Biochemist: The target is a 4'-phosphopantetheinyl transferase domain-containing protein from Actinomycetes.

Target sequence: MRVAVAAIDDVELHPADVQAAAHLSVVRAHEYAAARGLLRSLLAELGEVKIAVRESGQPYLPDHSDLSISLAHDGGYVAAACRRGKGLGVGVDVQLPVSASPGLLRRCGVGELAELPEGERDLEFAWVWTVQEACVKATGEGLSGRPWTIPVARGQASGTWRGVRWSRLRHSAVPVSVAFLEAP

Starting minibinder: MTELEKKRILLQPFINRGMSPEQAEAQWEKQKATGLFDDEDIEFLSEIDFSDVGYTVDENGKLVKIKK

Folding the sequences together gives this model.
Amino acid sequence: MRVAVAAIDDVELHPADVQAAAHLSVVRAHEYAAARGLLRSLLAELGEVKIAVRESGQPYLPDHSDLSISLAHDGGYVAAACRRGKGLGVGVDVQLPVSASPGLLRRCGVGELAELPEGERDLEFAWVWTVQEACVKATGEGLSGRPWTIPVARGQASGTWRGVRWSRLRHSAVPVSVAFLEAP
Amino acid sequence: MTELEKKRILLQPFINRGMSPEQAEAQWEKQKATGLFDDEDIEFLSEIDFSDVGYTVDENGKLVKIKK
Repeated sequence: MRVAVAAIDDVELHPADVQAAAHLSVVRAHEYAAARGLLRSLLAELGEVKIAVRESGQPYLPDHSDLSISLAHDGGYVAAACRRGKGLGVGVDVQLPVSASPGLLRRCGVGELAELPEGERDLEFAWVWTVQEACVKATGEGLSGRPWTIPVARGQASGTWRGVRWSRLRHSAVPVSVAFLEAP
Repeated sequence: MTELEKKRILLQPFINRGMSPEQAEAQWEKQKATGLFDDEDIEFLSEIDFSDVGYTVDENGKLVKIKK
């Protein structure tokens, strides 16, 4: 399994991804193309790959059914992950801090964060959310997997949930987490 | 909350995450059949939608493209 995170300005864009994003606003087009450019750097040994999107919105490699991929973007950052194994899902998520209300914190299982200073609270919530989102991306459920129900303790660096392994990328300057389905 | 309001609130976060209009309609039919999200979950879904992607539910319950 491979994972990367980068600022969008640091990513080399592929002409095919730029063309595929031509209908989007300038900012959205850059995020779209940068996330895919980052993925292509992880897959450089495969040469040119075709990147498609399912009706769910999930990206995939139609010519490489033995590879699973995940893409994310937020706040001028992109993340990409890939893994080998047919049907073995992977998820990655990046989230810059957001203003986290007490209600939001409680519903996501981290109500105790409301007692922290605003900056520390919002940063830790973003980390928790990246884990929760990465997990449901790995299963392919997205929001139907009810990511807010996934238990993540304050400062917890890694864990498991319903056969998914997850880990915070704790060296990252921005909140980024990865998750993958455990093999049977 | 009205049925239309529930549909709008529930589907917007899925659409913002890249779900097609066709799949969003299927998601709504699934919600009606199974009750996967209760009313508290539906209200909560608006709090976890951190971005907009250009579709919404109009006054007739139909998915339509919005201008940004």

Structural biologist: Every structure and every effect on binding here comes from computation, not experiment.

Biochemist: The first trial changes the binder's phenylalanine 50 to tyrosine. What happens?

Structural biologist: Phe50, in a loop, rests against the target's Gln95, Val98 and Trp129. The mutation is computed to be unfavorable, and the variant has no reliable placement on the target. The added hydroxyl may be hard to accommodate at this partly nonpolar spot.

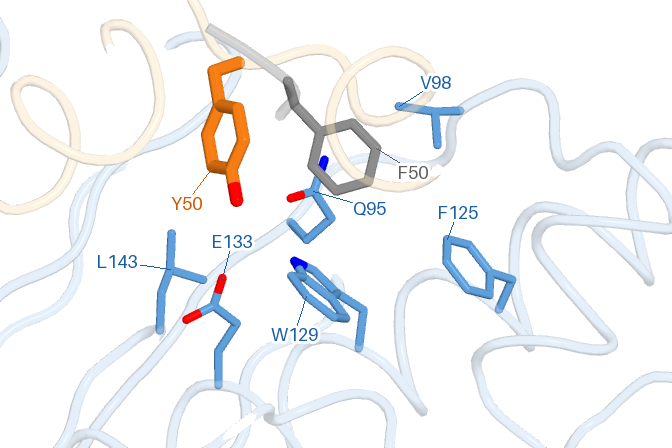
Phenylalanine 50 (gray) to tyrosine (orange), with target residues in blue, including Gln95, Val98 and Trp129. Here and below, any dashes link polar atoms that lie close in one sampled model; the discussion ignores those that don't recur across predictions.

Biochemist: What about proline 13 to alanine together with phenylalanine 44 to valine?

Structural biologist: Pro13 in helix 1 grazes target Leu143, while Phe44 in helix 3 lies against target Leu104, Arg107 and Trp148. The pair ranks far higher and becomes the template, the best design so far, on which further mutations are made.

Ala13 still grazes Leu143, and Val44 keeps the old partners while adding target Trp129. The binder shifts: its Asn16 gains hydrogen bonds to target Arg28 and His73, and its Met19 meets target Ser56. Some contacts go, including binder Ile48 with target Trp148 and binder Phe50 with target Val98. Removing proline may regularize helix 1, or the smaller valine may let helix 3 settle, but neither mutation can be credited alone.

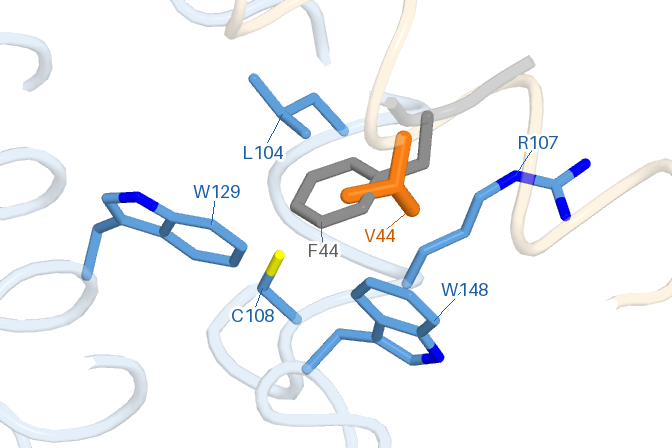
Phenylalanine 44 to valine near target Leu104, Arg107, Trp129 and Trp148, with the old binder overlaid on the new pose.

Biochemist: And isoleucine 48 to alanine?

Structural biologist: In the template, Ile48 of helix 3 nestles against target Leu104, Phe125 and Trp129. Alanine is predicted to be strongly deleterious, leaving the binding mode uncertain. A methyl group probably cannot fill that hydrophobic patch.

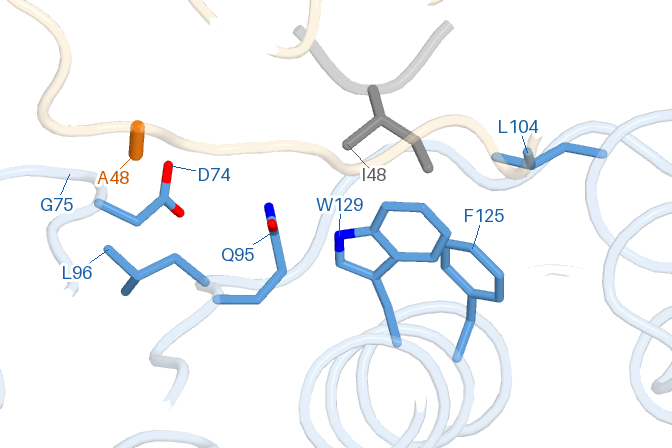
Isoleucine 48 to alanine, overlaid on the template's pose, near target Leu104, Phe125 and Trp129.

Biochemist: How does leucine 45 to serine fare?

Structural biologist: Leu45, also in helix 3, contacts target Leu143 and Trp148. The variant ranks far lower and cannot be placed with confidence. A small, polar serine would likely leave those greasy side chains poorly covered.

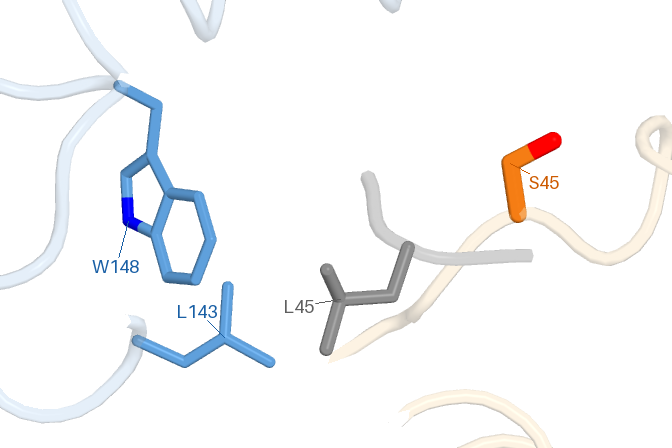
Leucine 45 to serine, overlaid on the template's pose, beside target Leu143 and Trp148.

Biochemist: What does glutamine 23 to tyrosine do?

Structural biologist: Gln23 in helix 2 hydrogen-bonds to the backbone of target Arg54 and leans on the adjacent Glu55. Tyrosine ranks lower. Its ring touches target Glu55 and Ser56, but the backbone bond is gone, as are binder Asn16's bonds to target Arg28 and His73. The new packing apparently does not repay those losses.

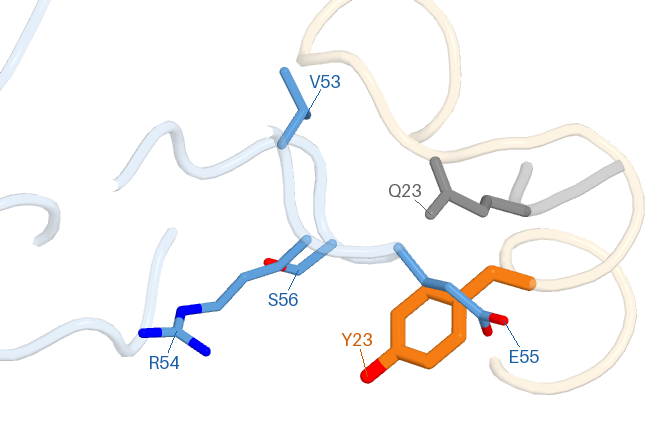
Glutamine 23 to tyrosine, with target Arg54, Glu55 and Ser56.

Biochemist: Back in helix 3, what about isoleucine 48 to glutamine?

Structural biologist: This again replaces the partner of target Leu104, Phe125 and Trp129. It is computed to be highly unfavorable, with no dependable model of the complex. Glutamine has more bulk than alanine but a polar tip, so the two trials suggest that the patch needs both size and nonpolar character.

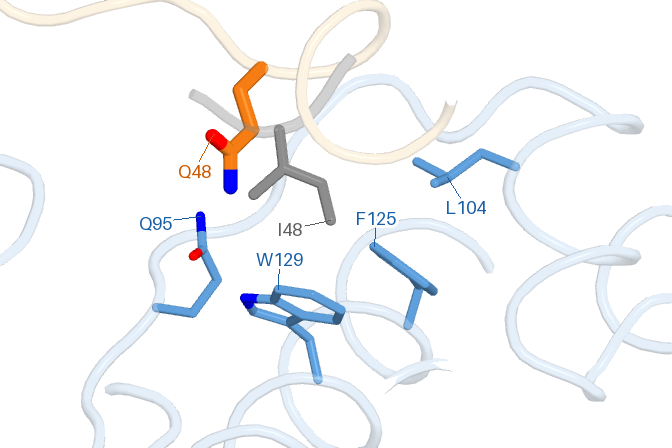
Isoleucine 48 to glutamine, overlaid on the template's pose, near target Leu104, Phe125 and Trp129.

Biochemist: And alanine 13 to asparagine?

Structural biologist: Ala13 only brushes target Leu143. Asparagine ranks far lower, though it makes the same light contact. Binder Asp52 gains a salt bridge to target Arg28, but binder Asn16, Leu36 and Phe37 lose contacts with target His73, Ser144 and Trp148, respectively. Asparagine, like proline, suits a helix less well than alanine, so the cost may be indirect.

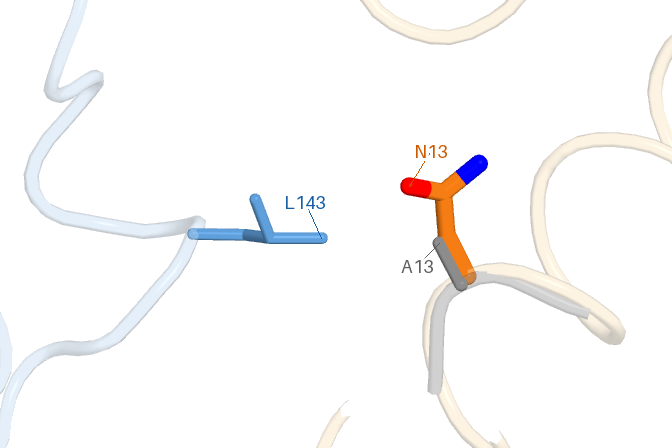
Alanine 13 to asparagine, beside target Leu143.

Biochemist: What comes of aspartate 52 to isoleucine?

Structural biologist: Asp52 sits in a loop and hydrogen-bonds through its backbone to target Ser25. The mutation is predicted to be markedly deleterious. Ile52 makes no lasting target contact, and binder Asn16 and Val44 lose target His73 and Trp129, respectively. Even a backbone bond can depend on the side chain, perhaps here because branched isoleucine prefers another loop shape.

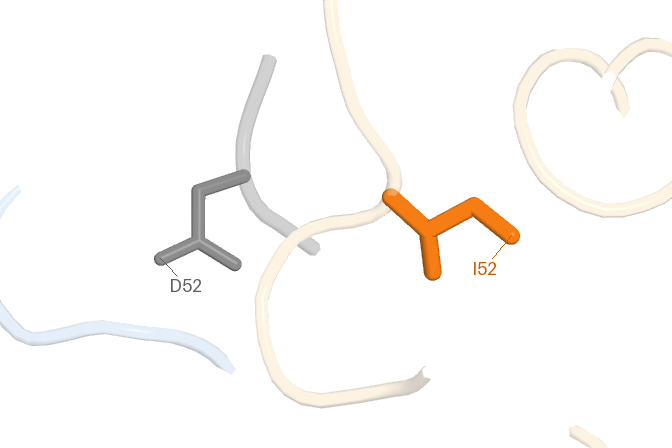
Aspartate 52 to isoleucine, with the old binder overlaid on the new pose and no target residue close enough to draw.

Biochemist: How about arginine 17 to tryptophan with glycine 18 to isoleucine?

Structural biologist: Arg17 in helix 1 forms a salt bridge with target Glu133 and lies against target Leu143. Gly18, in the following loop, skims target Arg28, Val53 and Gly57. Together the mutations rank far lower, and the binder's position becomes uncertain. Tryptophan cannot keep the charge pair and isoleucine may crowd the loop, so either could be responsible.

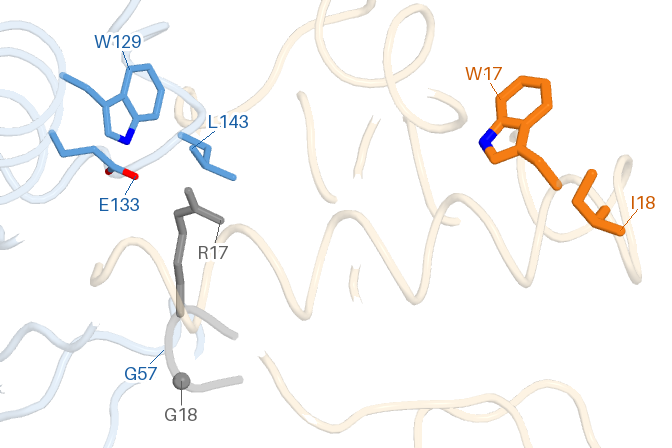
Arginine 17 to tryptophan and glycine 18 to isoleucine, overlaid on the template's pose, near target Gly57, Glu133 and Leu143.

Biochemist: And alanine 13 to valine with glutamate 47 to aspartate?

Structural biologist: Ala13 lightly touches target Leu143, while Glu47 in helix 3 hydrogen-bonds to target Ser101 and contacts target Leu104. The combination is computed to be very unfavorable and yields no trustworthy complex. Aspartate may fall short of Ser101, and both new residues are poorer helix formers, but their effects cannot be separated.

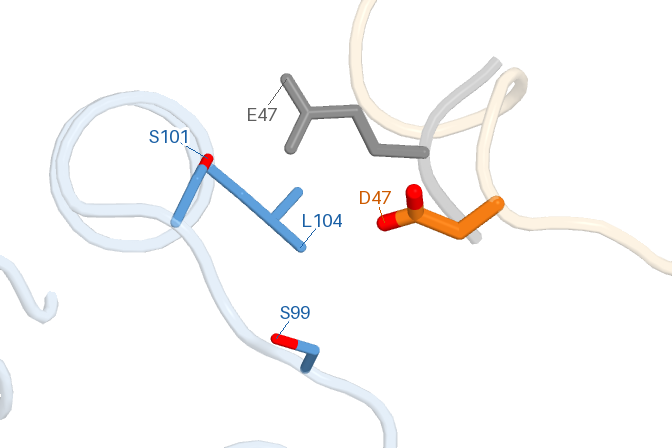
Glutamate 47 to aspartate, overlaid on the template's pose, near target Ser99, Ser101 and Leu104.

Biochemist: What about isoleucine 15 to glutamate plus glycine 18 to tryptophan?

Structural biologist: Ile15 in helix 1 just reaches target Leu24 and Arg28, and Gly18 skims target Arg28, Val53 and Gly57. This variant ranks far lower, without a reliable binding mode. There may be no room for tryptophan in the loop, although the new charge could also contribute.

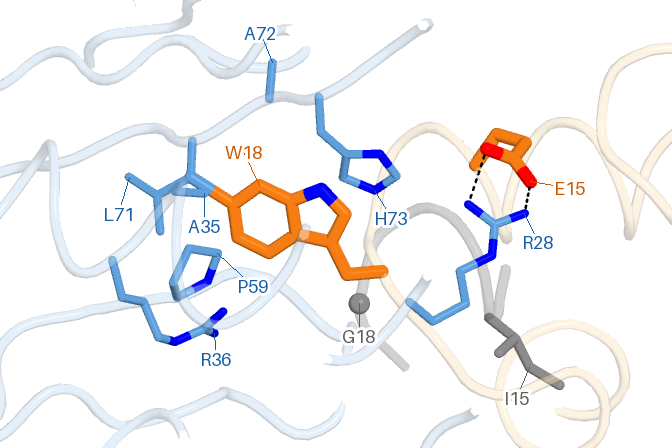
Isoleucine 15 to glutamate and glycine 18 to tryptophan, with target residues including Arg28, Arg36 and His73.

Biochemist: What happens with glutamate 40 to aspartate?

Structural biologist: Glu40 in helix 3 lies along target Arg107 and forms a salt bridge with it. Shortening it is predicted to be strongly deleterious. Asp40 keeps both interactions, yet binder Asn16 loses its bonds to target Arg28 and His73, and binder Val44 loses target Trp129. The local contacts do not explain the drop; possibly holding the bridge with a shorter side chain displaces the binder.

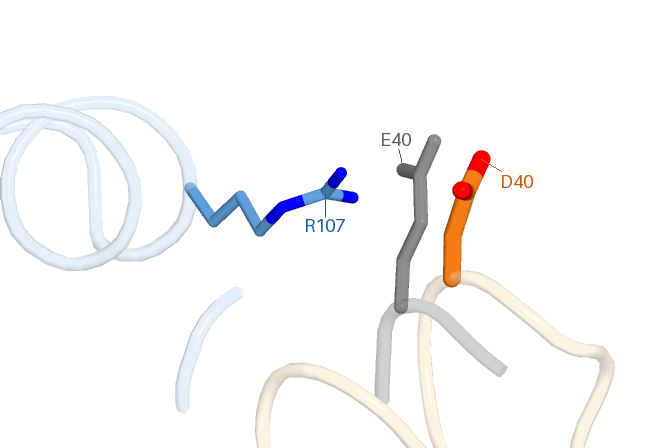
Glutamate 40 to aspartate, beside target Arg107.

Biochemist: And glycine 18 to isoleucine with leucine 36 to valine?

Structural biologist: Both are loop residues, Gly18 grazing target Arg28, Val53 and Gly57, and Leu36 resting on target Ser144. The pair ranks far lower, and its placement is doubtful. Every variant replacing Gly18 has fared badly, which suggests that glycine's size or flexibility matters, but each carries a second mutation.

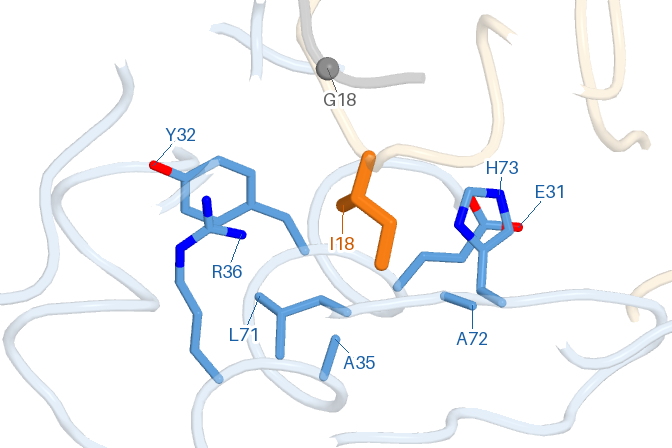
Glycine 18 to isoleucine, with target residues including Tyr32, Ala35 and His73.

Biochemist: How does leucine 11 to isoleucine fare?

Structural biologist: Leu11 in helix 1 has no consistent contact with the target. The mutation is predicted to be beneficial and joins the template. Ile11 has no such contact either, so the interface offers no explanation for the gain.

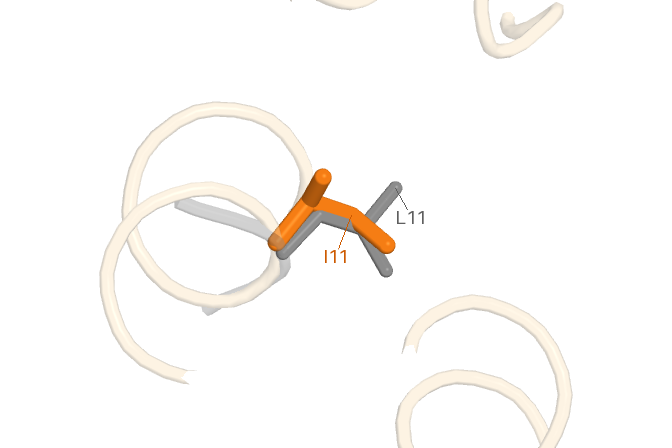
Leucine 11 to isoleucine, with no target residue close enough to draw.

Biochemist: What about glutamate 47 to tyrosine?

Structural biologist: Glu47 still bonds to target Ser101 and touches target Leu104. Tyrosine ranks far lower than the new template. It keeps Leu104 but gives up the hydrogen bond, and binder Ile48, Val53 and Lys65 lose contacts with target Leu104, Ser25 and His23, respectively. The bulky ring may unsettle the neighboring packing while removing a polar anchor.

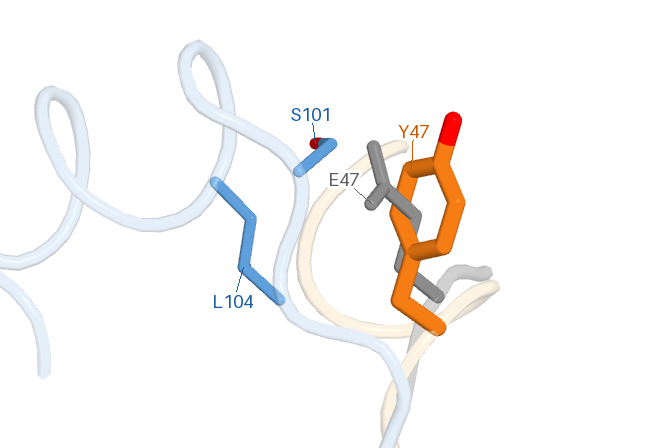
Glutamate 47 to tyrosine, with target Ser101 and Leu104.

Biochemist: And leucine 45 to phenylalanine?

Structural biologist: Leu45 sits against target Leu143 and Trp148. Phenylalanine is computed to be highly unfavorable, and no convincing complex emerges. Taken with serine, this suggests a snug site where being hydrophobic is not enough and shape matters too.

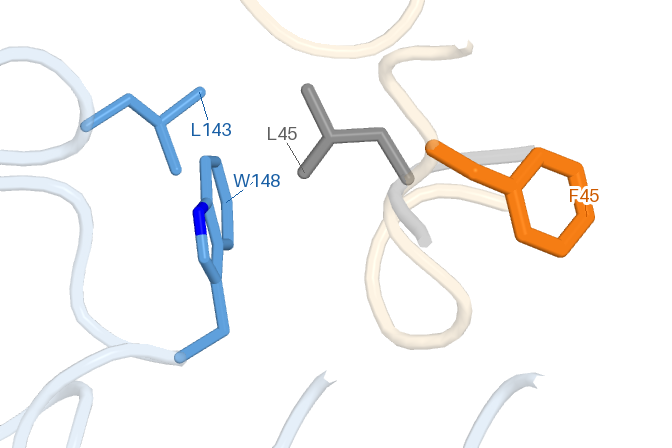
Leucine 45 to phenylalanine, overlaid on the template's pose, beside target Leu143 and Trp148.

Biochemist: What does lysine 65 to glutamine do?

Structural biologist: Lys65 in strand 2 leans on target His23. Glutamine is computed to be favorable and is carried forward. Gln65 hydrogen-bonds to the backbone of His23, while binder Asn16 loses a hydrogen bond to target Arg28. The neutral amide may suit this spot better than a positive charge.

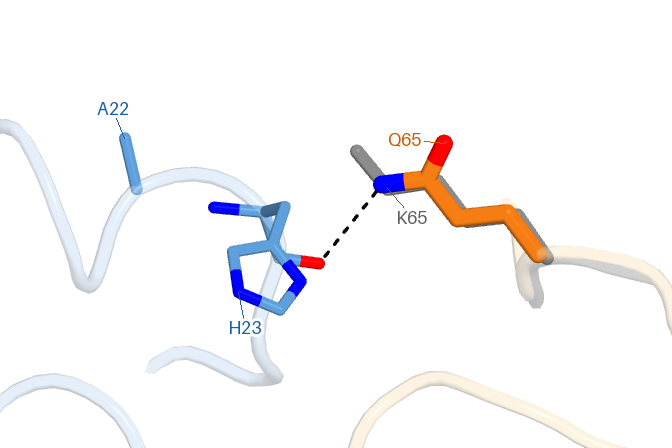
Lysine 65 to glutamine, with target Ala22 and His23.

Biochemist: Which design is best overall?

Structural biologist: The one combining leucine 11 to isoleucine, proline 13 to alanine, phenylalanine 44 to valine and lysine 65 to glutamine. It ranks far higher than the start, and its interface is predicted with confidence.

Final sequence: MTELEKKRILIQAFINRGMSPEQAEAQWEKQKATGLFDDEDIEVLSEIDFSDVGYTVDENGKLVQIKK

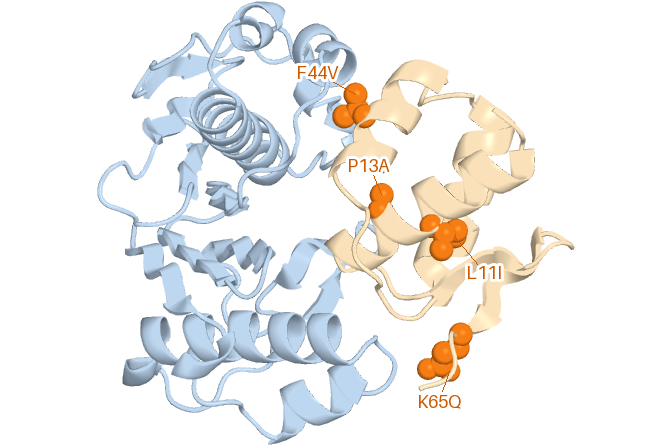
The final complex, with the target pale blue, the binder pale orange and side chains that differ from the start as orange spheres.

Biochemist: So what does this target want from a binder?

Structural biologist: The predictions favor medium-sized aliphatic side chains on helix 3: Ile48 against target Leu104, Phe125 and Trp129, and Leu45 against target Leu143 and Trp148. The binder's Val44 and Ala13 are favored as a pair, and its Ile11 for reasons unknown.

Around that core, they favor polar groups with suitable reach: Glu40 for target Arg107, Glu47 for target Ser101, and glutamines at 23 and 65 for the target backbone. The modelled interface also pairs binder Arg17 with target Glu133, and binder Asp41, never varied, with target Arg107 and Arg146.

They argue against small or polar residues at binder positions 45 and 48, phenylalanine at 45, tyrosine at 23, 47 or 50, asparagine at 13, aspartate at 40 and isoleucine at 52. Less certainly, they discourage bulk in place of the binder's Gly18.